Mutations in a minibinder against an ArsR/SmtB family transcription factor

The target was an ArsR/SmtB family transcription factor from Solirubrobacterales.

Target sequence: MDEHGELLHIDQPAATRIRQAGLATADAERVAGVLKGLADPTRLNLALALRDGQELCVCDLSWIARRSQNLVSHHMKVLRTEGLVTARKDGKMTMFKLTPTGHALVTIAGHLADRSHS

Starting binder: NDEDDPNSPRARYRRRRRRRRGGDGRREFVRELREARAELRRARDSARRSGGSPFDVALKSFLYDVSSALLAAA

Predicted complex (target, then binder):
Amino acid sequence: MDEHGELLHIDQPAATRIRQAGLATADAERVAGVLKGLADPTRLNLALALRDGQELCVCDLSWIARRSQNLVSHHMKVLRTEGLVTARKDGKMTMFKLTPTGHALVTIAGHLADRSHS
Amino acid sequence: NDEDDPNSPRARYRRRRRRRRGGDGRREFVRELREARAELRRARDSARRSGGSPFDVALKSFLYDVSSALLAAA
């Protein structure tokens, strides 16, 4: 498409090929979900805290991040839904830990930040 | 006060953060990524054996390969 408003409407084979090369909706949703899991600055920092602390409760995460426990609980649910953390009960507390997927993604994302400064 | 307990989660967090800030960042990245890659390998192999979802296996395999490439470049 050029600046003169002319569209390539008649190149149907090319448009069909592009459509057929696209992700199925379910695949796009799964990939987007994984990326969205760490696409929040507070949530990313909570995940980094879990890497350093290995296993932490909401109260520990709340203290580390300086956020309310309600907000931290919300972020932990998002991370858990996307398969980046697991939860286990330890008495009255719920303890959170990175999954192998979460550990790898957080480590790579942290390295990206380091590279942007060098 | 949890800061007096050397085994509390907050004490462990502070110690690891101090070590990370005072140490070689490249060495720490390599250590963490090597550990994560080993975890991914086991999880991927388990998912393959149990017939886990194709997406889950692909994601773990992809992250394993990316981790391997980053470690080789380190």

All structures and effects on binding described here were computed, not measured.

Variant 1. Looking at Tyr13Leu, the predicted binding verdict was strongly unfavorable. Tyr13, in the binder's first helix, had rested against the target's Ala49, Asp52 and Ile64. With leucine, the binder could not be placed reliably, suggesting that a shorter, branched side chain could not replace the broad ring.

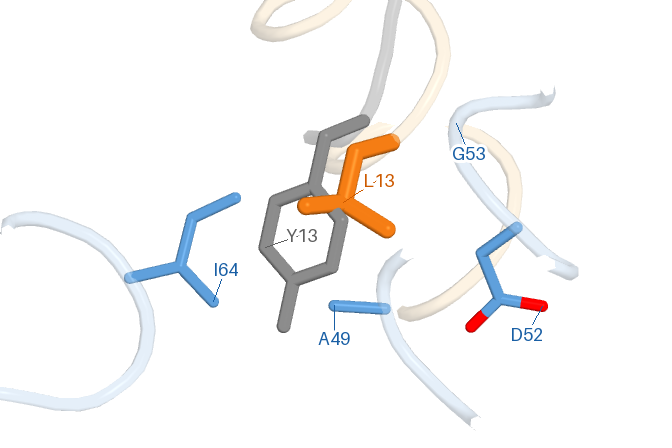
Tyr13Leu beside target Ala49, Asp52, Gly53 and Ile64, with the old side chain gray, the new one orange and target residues blue. Only one of the repeated predictions is pictured each time, with dashes for its possible hydrogen bonds; a bond that most other predictions lack is treated as absent in the text.

Variant 2. With Arg48Glu, the binder was expected to bind about as tightly as before. Neither side chain at this second-helix position held a contact with the target, which probably explains why reversing the charge mattered so little. We kept the starting design.

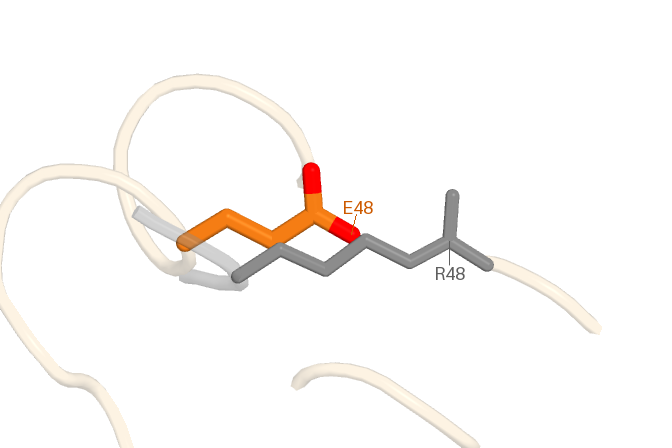
Arg48Glu, with no target residue close enough to draw.

Variant 3. According to the structural model, Ser68Ala increased binding to the target. The contacts offered no explanation, since neither residue steadily touched it. Alanine favors helices more than serine does, so it may have stabilized the binder's third helix. This variant became the current lead.

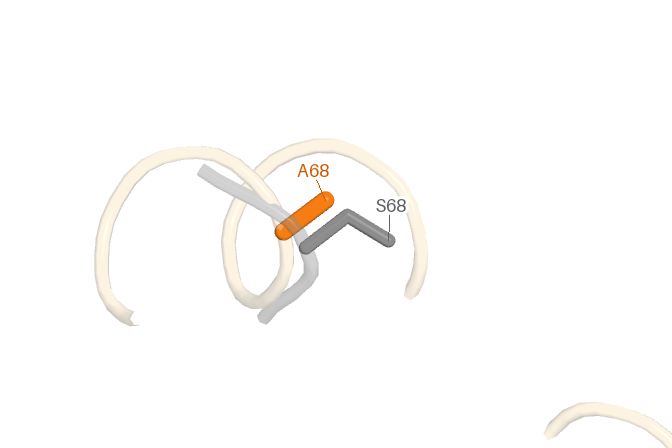
Ser68Ala, with no target residue within drawing range.

Variant 4. Looking at Ala36Ile + Ser46Glu + Leu70Met, the computed verdict was strongly unfavorable. In the current lead, Ala36 lay against target His103 and Ala104, Leu70 met target Ile108, and Ser46 had no lasting partner. The variant gave no dependable complex, and we could not assign the loss to any one mutation.

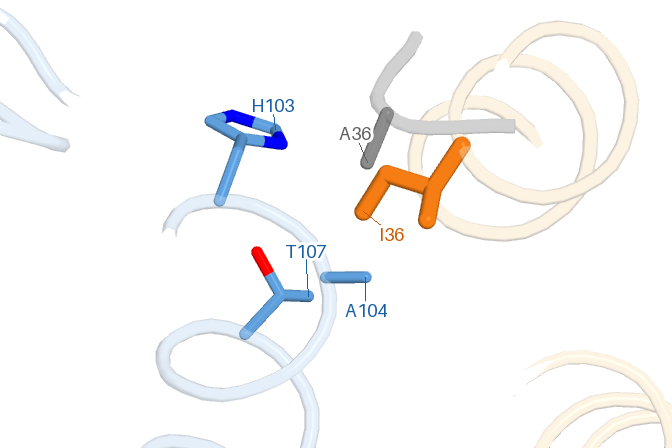
Ala36Ile with target His103, Ala104 and Thr107.

Variant 5. With Ala36Ile + Ser67Met + Leu70Met, the binder was expected to bind more tightly, and this became the current lead. Ile36 kept alanine's partners and also reached target Thr107, which the binder's Phe29 and Leu33 gave up. Met67 covered target Ala104 and Ile108, where serine had made no steady contact. Met70 shifted from Ile108 to His111, while the binder's Val66 picked up Ile108 and its Leu63 gained Ala104. Fuller nonpolar coverage of this target helix plausibly helped. The mutations shared with variant 4 were evidently acceptable in this combination, but none could be credited alone.

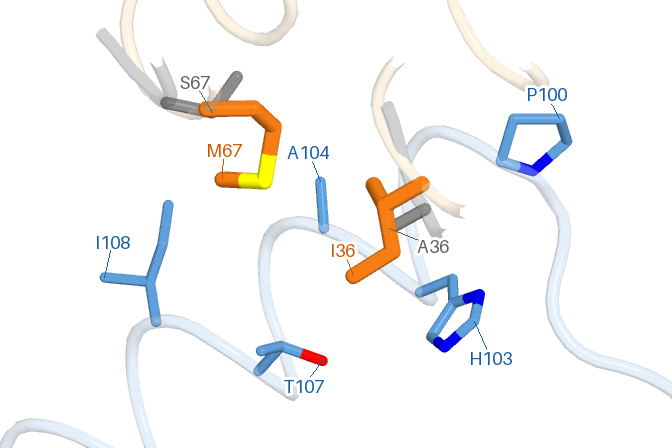
Ala36Ile and Ser67Met with target Pro100, His103, Ala104, Thr107 and Ile108.

Variant 6. According to the structural model, Tyr64Arg decreased binding. Neither residue at this third-helix position engaged the target, and the binder's Met70 even gained a contact with target Ile108. The contacts therefore left the decline unexplained, though the tyrosine may have supported the binder's own fold.

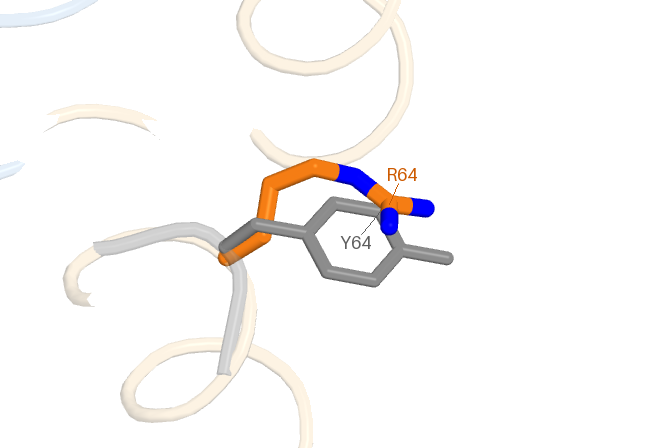
Tyr64Arg, with no target residue near enough to show.

Variant 7. Looking at Glu32Asp + Met67Val + Ala68Ser, the modelled verdict was strongly unfavorable, and no reliable binding arrangement emerged. Glu32 had leaned on target Arg51 and hydrogen-bonded to His103, while Met67 had covered target Ala104 and Ile108. Both replacements were shorter, and Ala68Ser undid an earlier gain, so any of the three could have contributed.

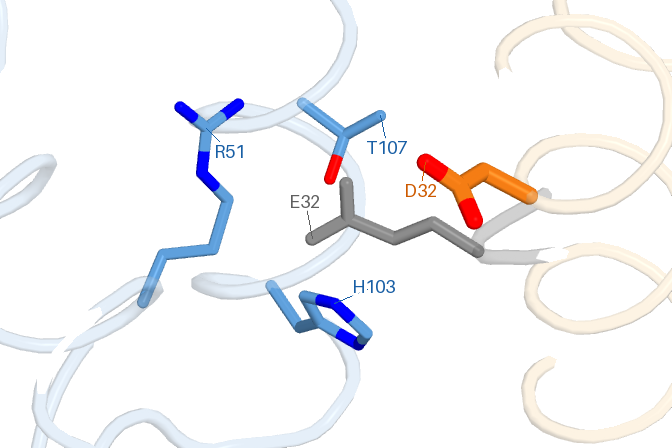
Glu32Asp with target Arg51, His103 and Thr107.

Variant 8. With Arg14Val + Arg20Glu + Glu39Phe, the binder was expected to bind far less tightly, and its position became uncertain. Arg14 had held no steady contact, but Arg20 had formed a salt bridge with target Asp52, despite lying against the like-charged Arg51. Glu39 had touched target Pro100 and hydrogen-bonded to His103. Glutamate could repel Asp52, and phenylalanine could not supply that hydrogen bond, although these effects were not tested separately.

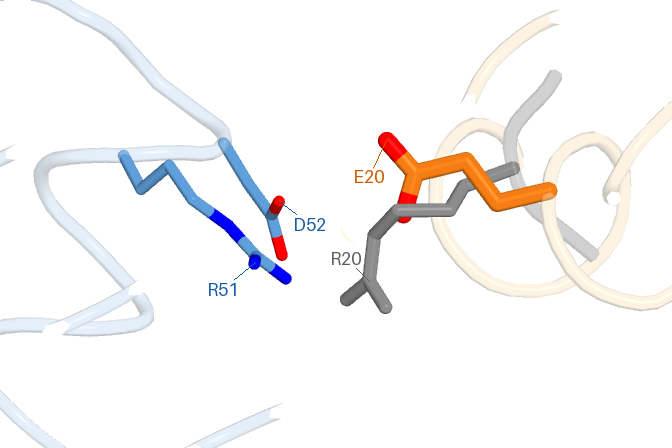
Arg20Glu with target Arg51 and Asp52.

Variant 9. According to the structural model, Glu28Phe greatly increased binding, making this the current lead. Position 28, in the second helix, had no steady target contact before or after. Instead, the binder's Arg12 gained hydrogen bonds to the backbone of target Gly53 and Glu55 and settled against Gln54. The phenylalanine may have acted indirectly, adjusting how the binder's helices presented Arg12 to that loop.

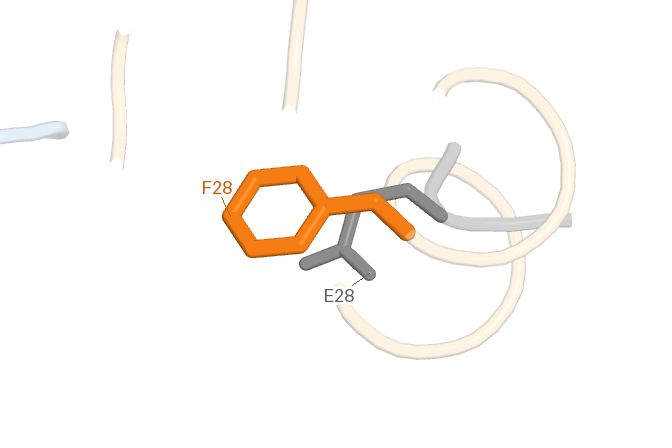
Glu28Phe, with no target residue close enough to appear.

Variant 10. Looking at Glu32Asp, now on its own, the predicted verdict was strongly unfavorable. Aspartate lost both the contact with target Arg51 and the hydrogen bond to His103, and the binder's Arg12 stopped resting on target Gln54. The charge was unchanged, so the missing methylene group, and hence reach, was the likely problem.

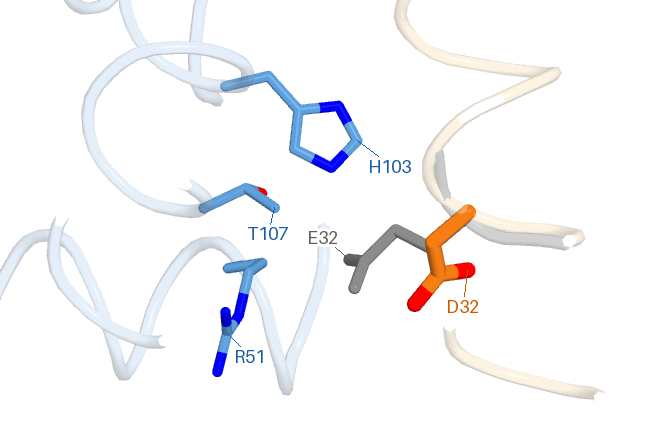
Glu32Asp with target Arg51, His103 and Thr107.

Variant 11. With Leu63Tyr, the binder was expected to bind much less tightly. Leu63, in the third helix, had nestled among target Thr101, Ala104 and Leu105. Tyrosine yielded no trustworthy complex, perhaps because its large, polar-tipped ring did not fit that snug, mostly nonpolar site.

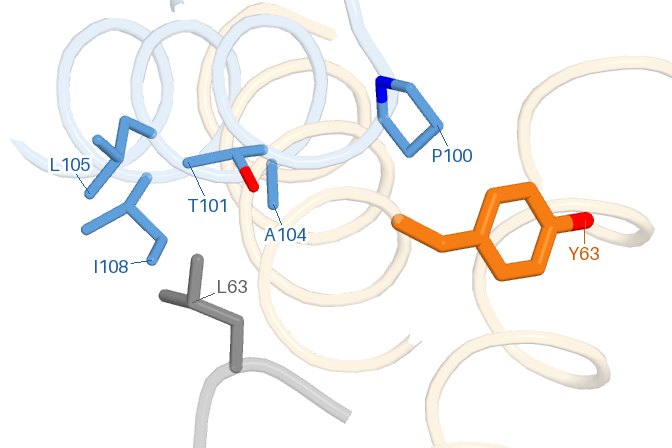
Leu63Tyr laid onto the earlier design's pose, with target Pro100, Thr101, Ala104, Leu105 and Ile108.

Variant 12. According to the structural model, Arg14Phe left binding essentially unaffected. The binder's Arg14 had only grazed target Trp63, whereas phenylalanine packed against it. Pairing aromatic rings can be useful, but here it brought no clear gain and was not carried forward.

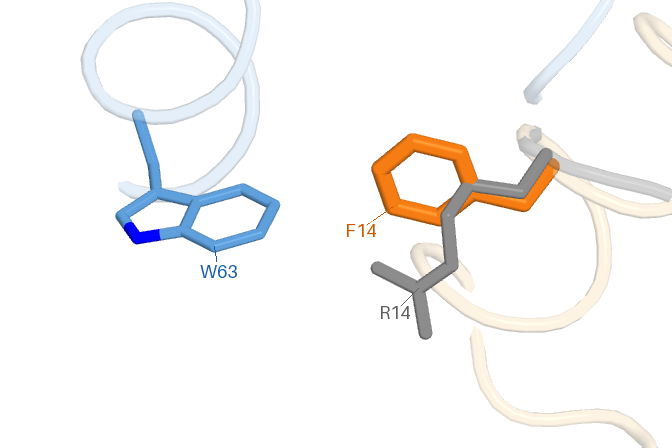
Arg14Phe with target Trp63.

Variant 13. Looking at Arg17Leu, the computed verdict was neutral. Both side chains merely brushed target Asp52, and the binder's Arg14 moved into fuller contact with target Trp63. This first-helix arginine apparently contributed little despite the nearby acid, and the current lead stood.

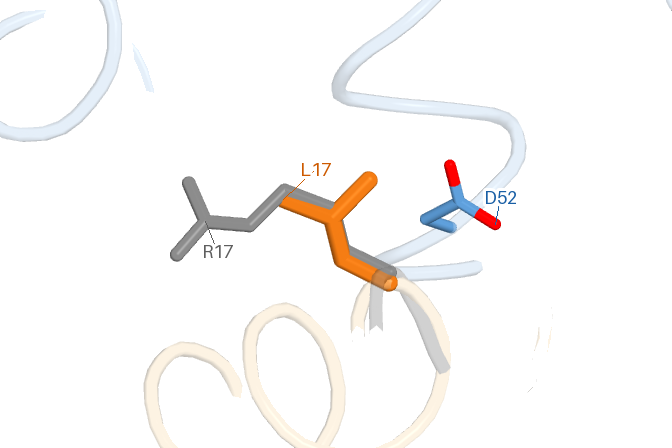
Arg17Leu with target Asp52.

Variant 14. With Phe29Leu, the binder was expected to bind about as tightly. Phe29, in the second helix, had rested on target His111, while leucine only skimmed His111 and Thr107. The ring seemed dispensable, but removing it offered no advantage, so we retained it.

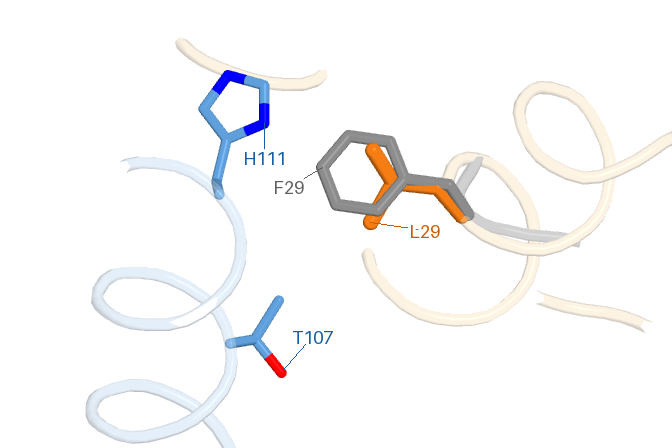
Phe29Leu with target Thr107 and His111.

Variant 15. According to the structural model, Arg16Lys decreased binding. Arg16 had hydrogen-bonded to the backbone of target Asp52 and lain against Asp52 and Gln54. Lysine kept only the packing on Asp52, and the binder's Arg12 also lost its hold on Gln54. Arginine's broad, hydrogen-bonding guanidinium group seemed to provide something that positive charge alone could not.

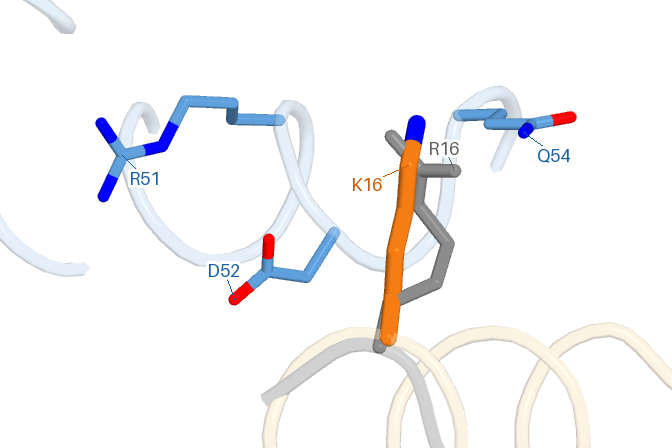
Arg16Lys with target Arg51, Asp52 and Gln54.

Variant 16. Looking at Leu63Asp, the predicted verdict was strongly unfavorable, with no credible placement of the binder. Aspartate would have put a charge where leucine met target Thr101, Ala104 and Leu105, and burying a charge is costly. Together with the tyrosine result, this suggested a need for a medium-sized nonpolar side chain.

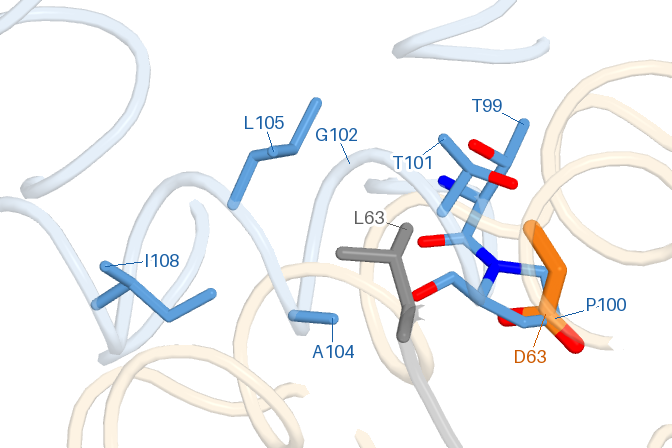
Leu63Asp laid onto the earlier design's pose, with target Thr99, Pro100, Thr101, Gly102, Ala104, Leu105 and Ile108.

Variant 17. With Arg10Leu + Arg20Ser + Ile36Val, the binder was expected to bind far less tightly. Leu10 touched target Trp63 and Ile64 but lacked arginine's salt bridge to Asp60. Ser20 let go of target Arg51 and Asp52, and Val36 no longer reached Thr107. The binder's Arg16 took over the salt bridge to Asp52, coming close to the like-charged Arg51, and its Glu32 gained packing on target His103. Meanwhile, its Arg12 lost target Gln54 and Glu55. Weakened polar anchoring was a plausible cause, but no mutation was isolated.

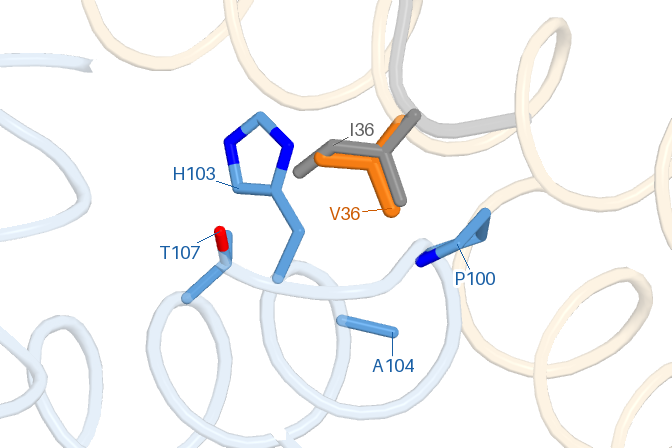
Ile36Val with target Pro100, His103, Ala104 and Thr107.

Variant 18. According to the structural model, Tyr13Phe greatly decreased binding. Phenylalanine kept the contacts with target Ala49, Asp52 and Ile64 and added Gly53. However, the binder's Arg10 lost its salt bridge to target Asp60, and its Arg12 no longer packed on Gln54. Tyrosine's hydroxyl, also absent in leucine, may have helped position the first helix, although no hydrogen bond from it to the target was evident.

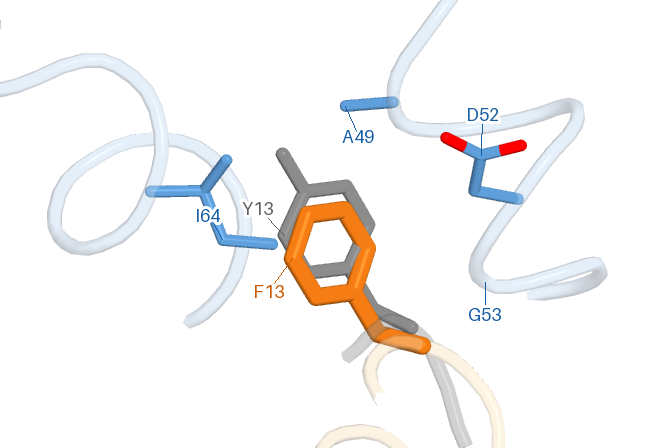
Tyr13Phe with target Ala49, Asp52, Gly53 and Ile64.

The best design overall was variant 9, carrying Glu28Phe + Ala36Ile + Ser67Met + Ser68Ala + Leu70Met. Its interface was modelled with confidence, and its predicted binding was far better than that of the starting binder.

Final binder: NDEDDPNSPRARYRRRRRRRRGGDGRRFFVRELREIRAELRRARDSARRSGGSPFDVALKSFLYDVMAAMLAAA

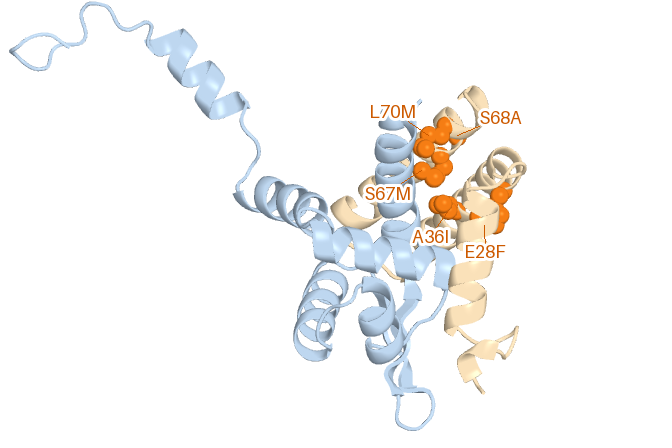
The whole final complex, with the target pale blue, the binder pale orange and side chains that differ from the start as orange spheres.

So what did this target want? Around its Asp52, the adjoining loop and Asp60, the predictions favored a first helix bearing Tyr13 and long, hydrogen-bonding arginines at 10, 12, 16 and 20, with direct support from single mutations for Tyr13 and Arg16. At target His103, they favored glutamate's reach at binder position 32, accompanied by Glu39.

Along the target stretch from Pro100 to His111, the predictions favored nonpolar coverage by the binder's Leu63 and, as a group, Ile36, Met67 and Met70. The binder's Phe55 and Leu59 extended this surface toward target Val34 but were never varied. Away from the interface, Phe28, Tyr64 and Ala68 were preferred, while positions 14, 17, 29 and 48 tolerated the single substitutions tried. The changes to avoid were bulk or charge at binder position 63, and seemingly mild swaps that removed Tyr13's hydroxyl, Arg16's guanidinium or Glu32's length.